The binder covers a mostly helical patch on an SRPBCC family protein from a Candidatus Bathyarchaeota archaeon. The patch is rich in isoleucine, leucine and methionine, with polar residues along its edge. Nothing here is measured: all structures and outcomes come from a structure prediction model.

Target sequence: MPTAESKITVKAKVEEIYGFLRDLRNIGRCLGVVEEINLVDGEAIWILKTQQARITRTREVRAKYITLEENKRIIWEAKGGNLYIHGEFIFKTNSEIEVNVKLTFEVLGPLGAILRPMISITIGSRLESLIQYLKENVEASHTLIHKPV

Starting binder, the first lead: MKMTKEERERKKAELQLFVLDRVLEKEGVTIEQLREVLKAVQAAYDARGGMTEEEALREGEKRLRILMEEAAQ

In silico complex, binder last:
Amino acid sequence: MPTAESKITVKAKVEEIYGFLRDLRNIGRCLGVVEEINLVDGEAIWILKTQQARITRTREVRAKYITLEENKRIIWEAKGGNLYIHGEFIFKTNSEIEVNVKLTFEVLGPLGAILRPMISITIGSRLESLIQYLKENVEASHTLIHKPV
Amino acid sequence: MKMTKEERERKKAELQLFVLDRVLEKEGVTIEQLREVLKAVQAAYDARGGMTEEEALREGEKRLRILMEEAAQ
């Protein structure tokens, strides 16, 4: 099961980080495989970029939260066709906020066995991109809040 | 600067995904044929120490043609 995990320090308040991730549109934008996002009944439909959709035989996935522990943990998933995506954010409040980020990409069906080795090799780079997008959005917002006049 | 082992493996995986994408546009390709095509691309990459997208696709299509001809017998 292709999985990547990383622990990072984020220079923002935990409420700001949690609040950003409480929007499934923001999580979808972080992943880099989503072309369009539509909100439906508290969930999100993530339309995959064309090449990703062709390779996985999956045009779209439905994203939802599985676990929400305010300022402590977020577990979410997105499912559709042959694709299953799972993610976890765990927050620790030390001198700065530490965030443990876990990402899993599974492709089911006959293509899954073929794709899994290639996904396992590339998932780390995808996690790095997710982390960079997260930091750019929450650290900039934190900076604006504390910016002197 | 020389590519790291990790960078070489990532590039190889990307080339295999590129070939897979193009092969999947064709009809009648079986899962076993896909597996053999990707093995052929991997073997050629390893022997040459790298490949372009065009070279990888040519290698994959050559293998697929042979496999489809064999299946027709």
């Amino acid at each position: 099961m292709p999985t990547a995990e990383s622990k990072i320090t984020v220079k923002a308040k935990v409420e700001e980080i949690y609040g950003f991730l409480r929007d499934l549109r923001n999580i979808g934008r972080c992943l880099g495989v989503v072309e369009e996002i539509n909100l439906v009944d508290g969930e999100a439909i993530w339309i995959l970029k064309t090449q990703q959709a062709r390779i996985t035989r999956t045009r779209e996935v439905r994203a939802k939260y599985i676990t929400l522990e305010e300022n402590k943990r977020i577990i979410w998933e997105a499912k559709g066709g042959n694709l299953y995506i799972h993610g976890e954010f765990i927050f620790k409040t030390n001198s700065e906020i530490e965030v443990n980020v876990k990402l899993t990409f599974e492709v089911l069906g006959p293509l899954g066995a073929i794709l899994r080795p290639m996904i396992s090799i590339t998932i780390g780079s995808r996690l790095e991109s997710l982390i960079q997008y997260l930091k750019e959005n929450v650290e900039a917002s934190h900076t604006l809040i504390h910016k002197p006049v | 600067m020389k590519m790291t082992k990790e960078e070489r493996e990532r590039k190889k995986a990307e080339l295999q995904l590129f070939v897979l994408d193009r092969v999947l546009e064709k009809e009648g390709v079986t899962i076993e044929q896909l597996r053999e095509v990707l093995k052929a691309v991997q073997a050629a990459y390893d022997a040459r120490g790298g490949m372009t997208e065009e070279e990888a696709l040519r290698e994959g299509e050559k293998r697929l043609r042979i496999l489809m001809e064999e299946a027709a017998q």

The first design is L17F, in binder helix 1, where the leucine rests against target I55 and M118. The variant is predicted to outperform the starting binder and becomes the current lead. F17 keeps both partners and adds target L115 and I119, although binder A13 loses M118. The larger ring probably covers more of the nonpolar surface.

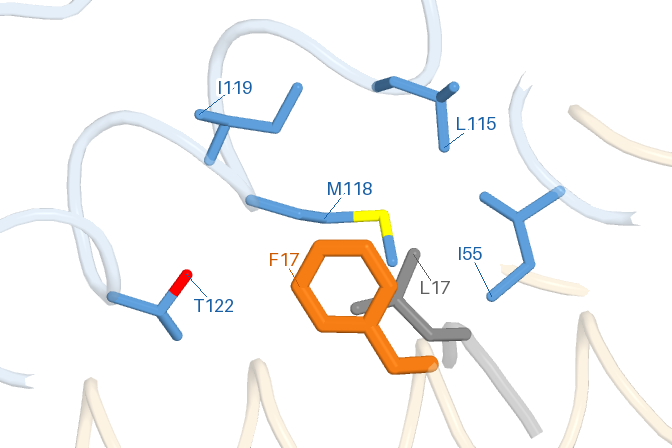
L17F beside target I55, L115, M118, I119 and T122, with the old side chain gray, the new one orange and target residues blue. Dashes in these pictures mark polar contacts in a single prediction; the text follows the consensus of the predictions, so the two can differ.

E9K+Q16M changes two helix 1 residues: E9 grazes target I121, and Q16 lies against M118. The pair is expected to raise affinity, and both swaps are carried forward. The partners stay the same. Methionine may suit the greasy M118 better than a polar amide does, but neither swap is tested alone.

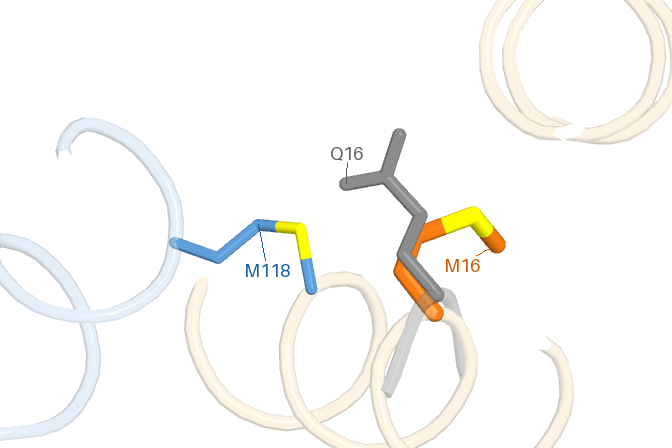
Q16M beside target M118.

L20H replaces a helix 1 leucine that contacts target L115. Predicted affinity is lower than the current lead's. H20 touches target I55 as well as L115, and binder A13 regains M118, but a polar ring is probably a poor match for these aliphatic neighbors.

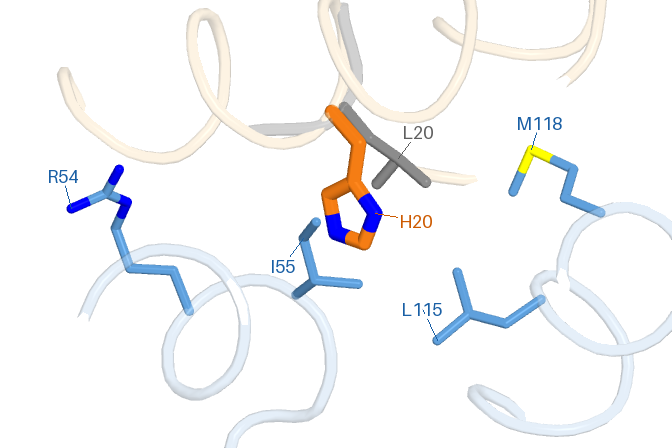
L20H among target R54, I55, L115 and M118.

L20W+E25Q changes the same leucine along with E25, which forms a salt bridge to target R54. The design is predicted to underperform the current lead. W20 spreads across target I55, L111, I114, L115 and M118. Q25 still touches R54 without the salt bridge, and binder L24 loses R54. Crowding, the missing charge or both could be responsible.

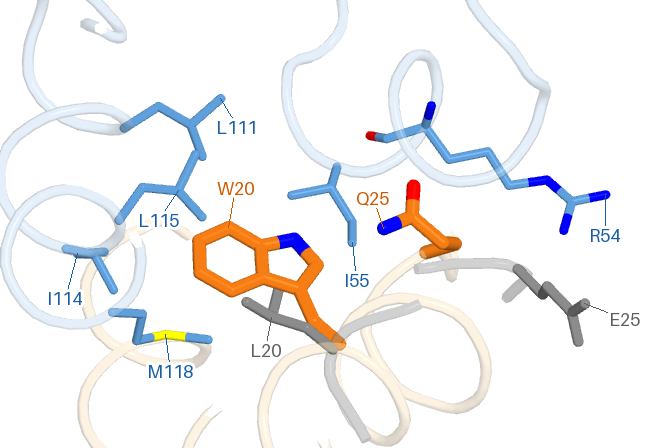
L20W+E25Q with target R54, I55, L111, I114, L115 and M118.

In A13D+R35K, the helix 1 alanine sits against target I121 and the helix 2 arginine against I114. These swaps are expected to lower affinity sharply. The model cannot place the binder reliably, so there are no new contacts to read. A carboxylate against a nonpolar surface is a plausible cause, though R35K may contribute.

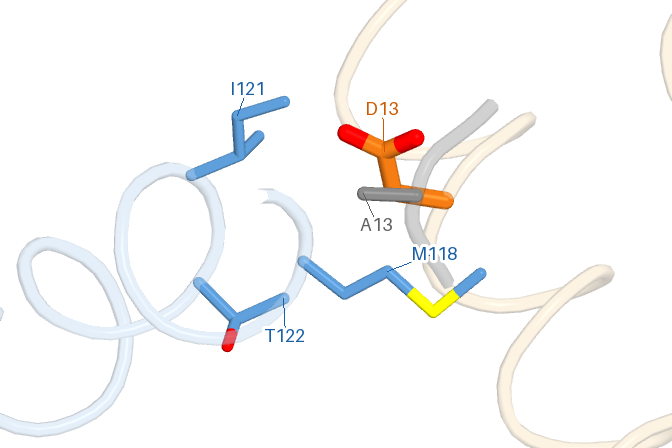
A13D near target M118, I121 and T122.

F17L restores the original leucine where the lead's ring meets target I55, L115, M118, I119 and T122. Predicted affinity is similar, and the lead keeps F17. L17 contacts only M118. The contacts do not explain why this costs so little, given the earlier gain from L17F.

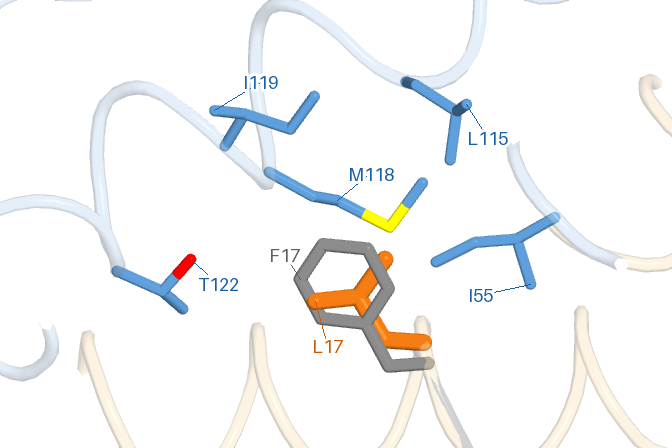
F17L beside target I55, L115, M118, I119 and T122.

R10T shortens a helix 1 arginine that only brushes target I121, T122 and S125. The binder is predicted to perform like the current lead, which stays unchanged. T10 is just as loosely engaged, suggesting that this position contributes little.

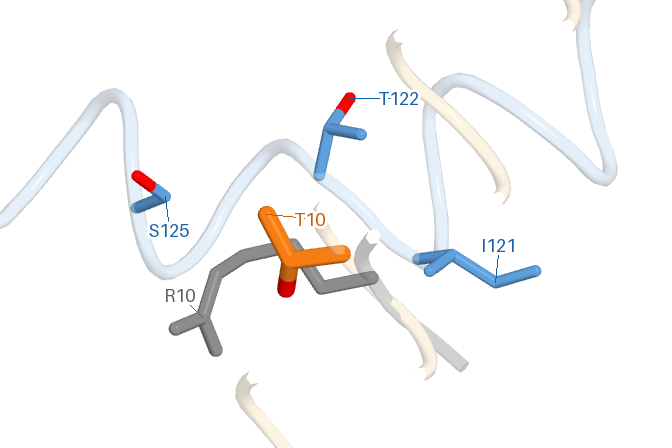
R10T near target I121, T122 and S125.

R10K swaps the same lightly engaged arginine for another positive residue. It is expected to leave affinity intact and is not carried forward. K10 settles against target S125 with no evident benefit, as fits a tolerant position at the rim.

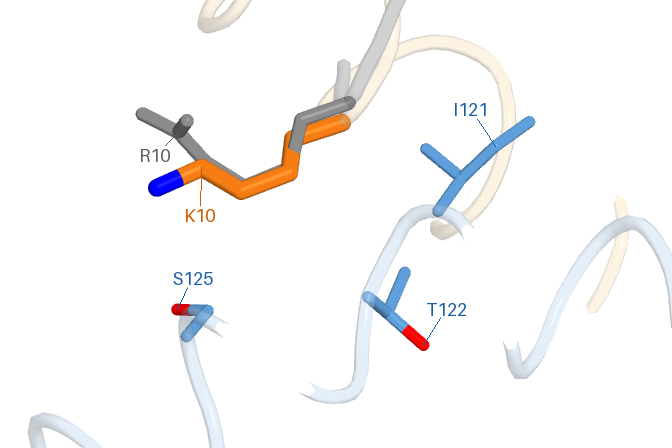
R10K near target I121, T122 and S125.

F17R puts a charge in place of the ring that contacts target I55, L115, M118, I119 and T122. Predicted affinity is far lower. The binder adopts a different pose, with R17 against target T122, S125 and R126, hydrogen bonded to S125 and S129 and close to the like charge of R126. The nonpolar center probably cannot accommodate a buried charge.

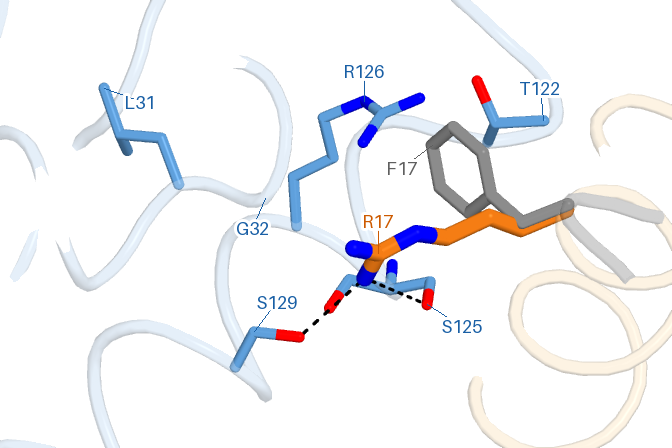
F17R with target L31, G32, T122, S125, R126 and S129, the earlier binder overlaid on this design's pose.

L20V trims the leucine lying against target L115. The design is predicted to outperform the current lead by a wide margin and takes its place. V20 contacts target I55 and L115, and binder A13 regains M118. Histidine made those same contacts, so they cannot explain the gain alone. A compact, nonpolar side chain may let the helix seat more snugly.

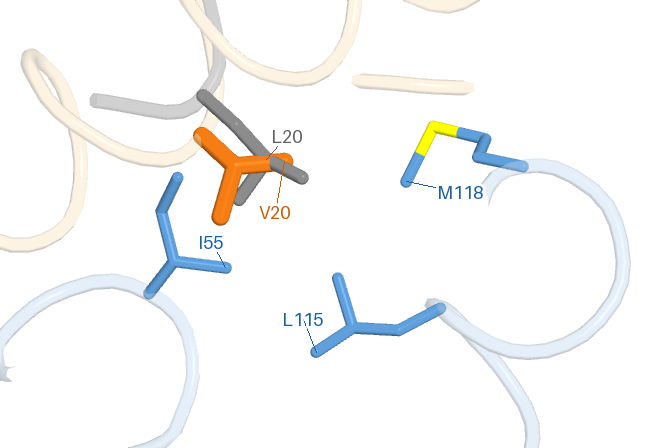
L20V beside target I55, L115 and M118.

F17L is now made alongside V20, where the ring touches target I55, M118, I119 and T122. It is expected to leave affinity about the same, and F17 stays. Leucine again reaches only M118, so a nonpolar residue here may matter more than the ring's extra reach.

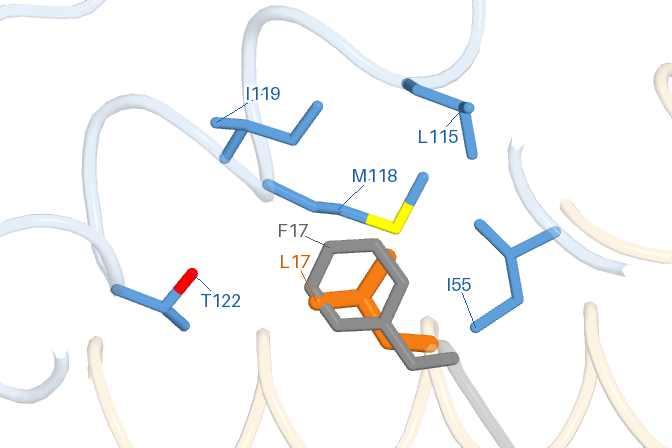
F17L in the V20 background, beside target I55, L115, M118, I119 and T122.

A13W+D21Q alters two helix 1 residues. A13 contacts target M118 and I121, while D21 touches Q51 and I55 and holds R54 through a salt bridge and a backbone hydrogen bond. Predicted affinity falls far below the current lead's. W13 adds target P117, and Q21 loses both links to R54. Neighbors shift too: binder F17 loses target I119, V20 trades I55 for M118, and L24 loses R54. The indole may wedge the helix away, the lost charge pair may loosen it, or both.

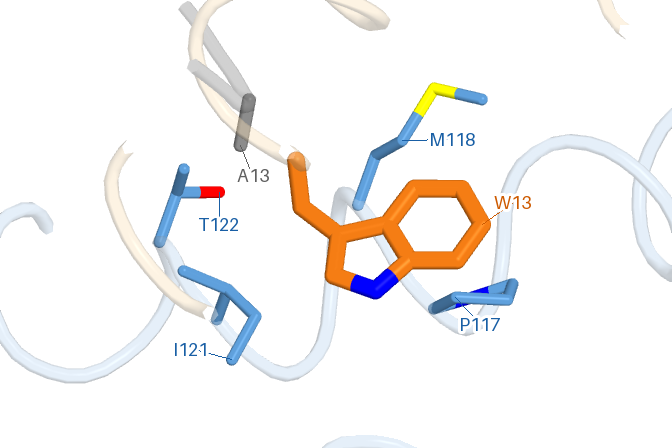
A13W with target P117, M118, I121 and T122.

F17M+V20W replaces the ring on target I55, M118, I119 and T122 and the valine on I55 and L115. The binder is predicted to underperform the current lead badly. No dependable binding arrangement emerges. Excess bulk at position 20 would fit the earlier designs, but its effect cannot be separated from that of F17M.

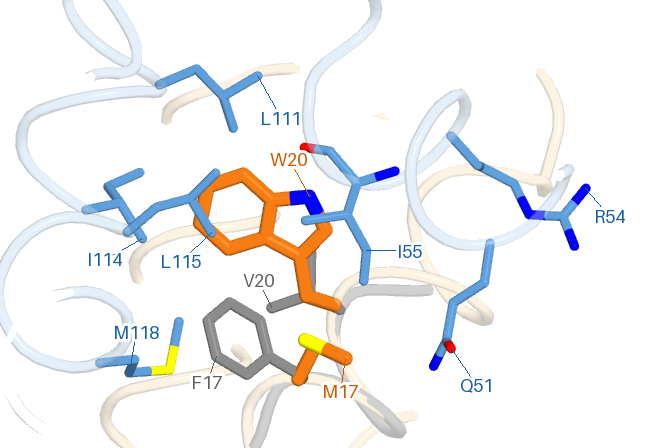
F17M+V20W overlaid on the earlier design's pose, with target Q51, R54, I55, L111, I114, L115 and M118.

L34Y enlarges a helix 2 leucine that makes only glancing contact with target L111 and I114. It is expected to lower affinity greatly. Y34 presses on both residues, while binder I31 loses target L111 and binder L24 loses R54. The bigger side chain probably displaces its neighbors.

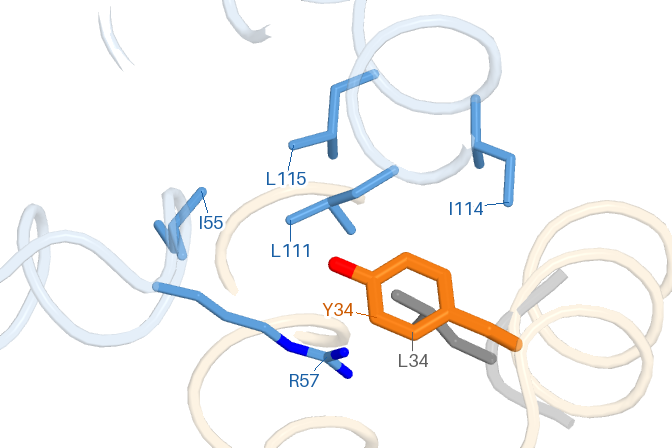
L34Y among target I55, R57, L111, I114 and L115.

L24I changes a helix 1 leucine resting on target R54 and I55. Predicted affinity is similar, so the lead keeps L24. I24 retains R54, gives up I55, and gains target L111 and R57, including a backbone hydrogen bond to R57. These changes appear to balance out.

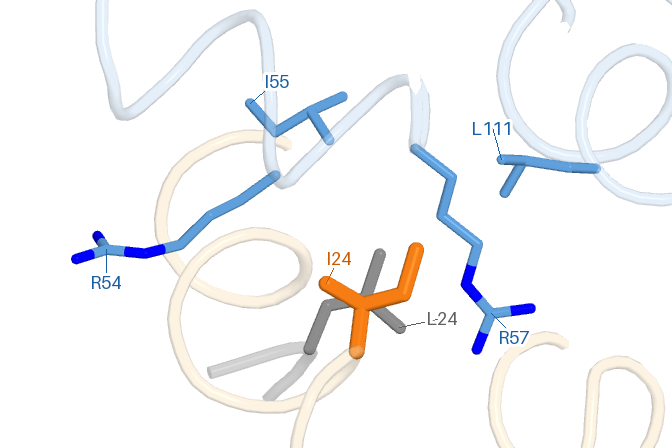
L24I with target R54, I55, R57 and L111.

A13R+F17M replaces the alanine against target M118 and I121 and the ring against I55, M118, I119 and T122. The design is predicted to fall far short of the current lead. The model finds no trustworthy placement for it. A long, charged residue at 13 may clash with the nonpolar surface, but F17M is never tested alone and could share the blame.

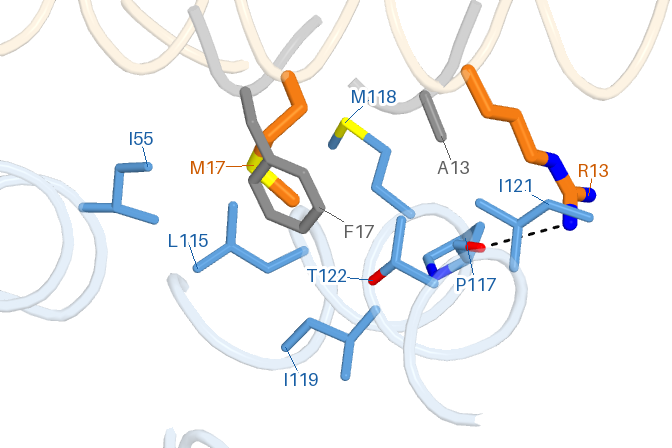
A13R+F17M with target I55, L115, P117, M118, I119, I121 and T122.

The best design overall carries E9K+Q16M+L17F+L20V. It is predicted to bind far better than the starting binder, with a confidently modelled interface.

Final sequence: MKMTKEERKRKKAELMFFVVDRVLEKEGVTIEQLREVLKAVQAAYDARGGMTEEEALREGEKRLRILMEEAAQ

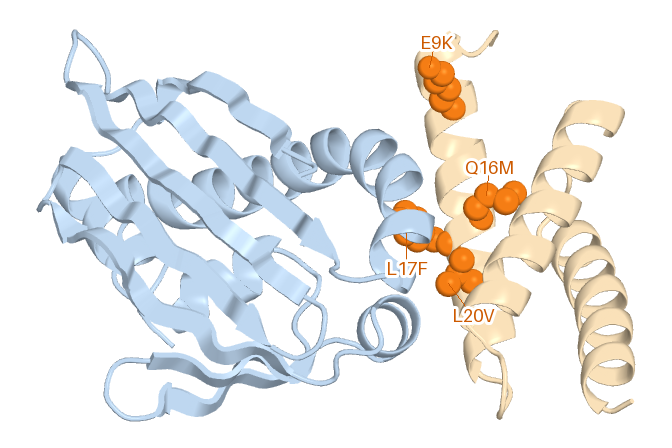
The final complex, with the target pale blue, the binder pale orange and side chains that differ from the start as orange spheres.

For this target, the predictions favor a nonpolar face on binder helix 1, laid across target I55, L115, M118, I119 and I121. Binder position 20 does best with compact valine. Position 17 takes phenylalanine, with leucine comparable in the later leads. The best design also has alanine at 13 and methionine at 16, the latter supported only together with K9. At the edge, binder D21 pairs with target R54 and E25 lies against it, while position 24 accepts leucine or isoleucine. On helix 2, binder I31 and R35 cover target P110, L111 and I114. Binder position 10 tolerates arginine, lysine or threonine.

The predictions argue against arginine at binder position 17, histidine at 20 and tyrosine at 34. Charged or bulky residues at 13, tryptophan at 20, methionine at 17 and loss of the acid at 21 or 25 also warrant caution, though each is seen only in paired swaps. Extra contacts from a larger side chain do not reliably improve predicted binding here.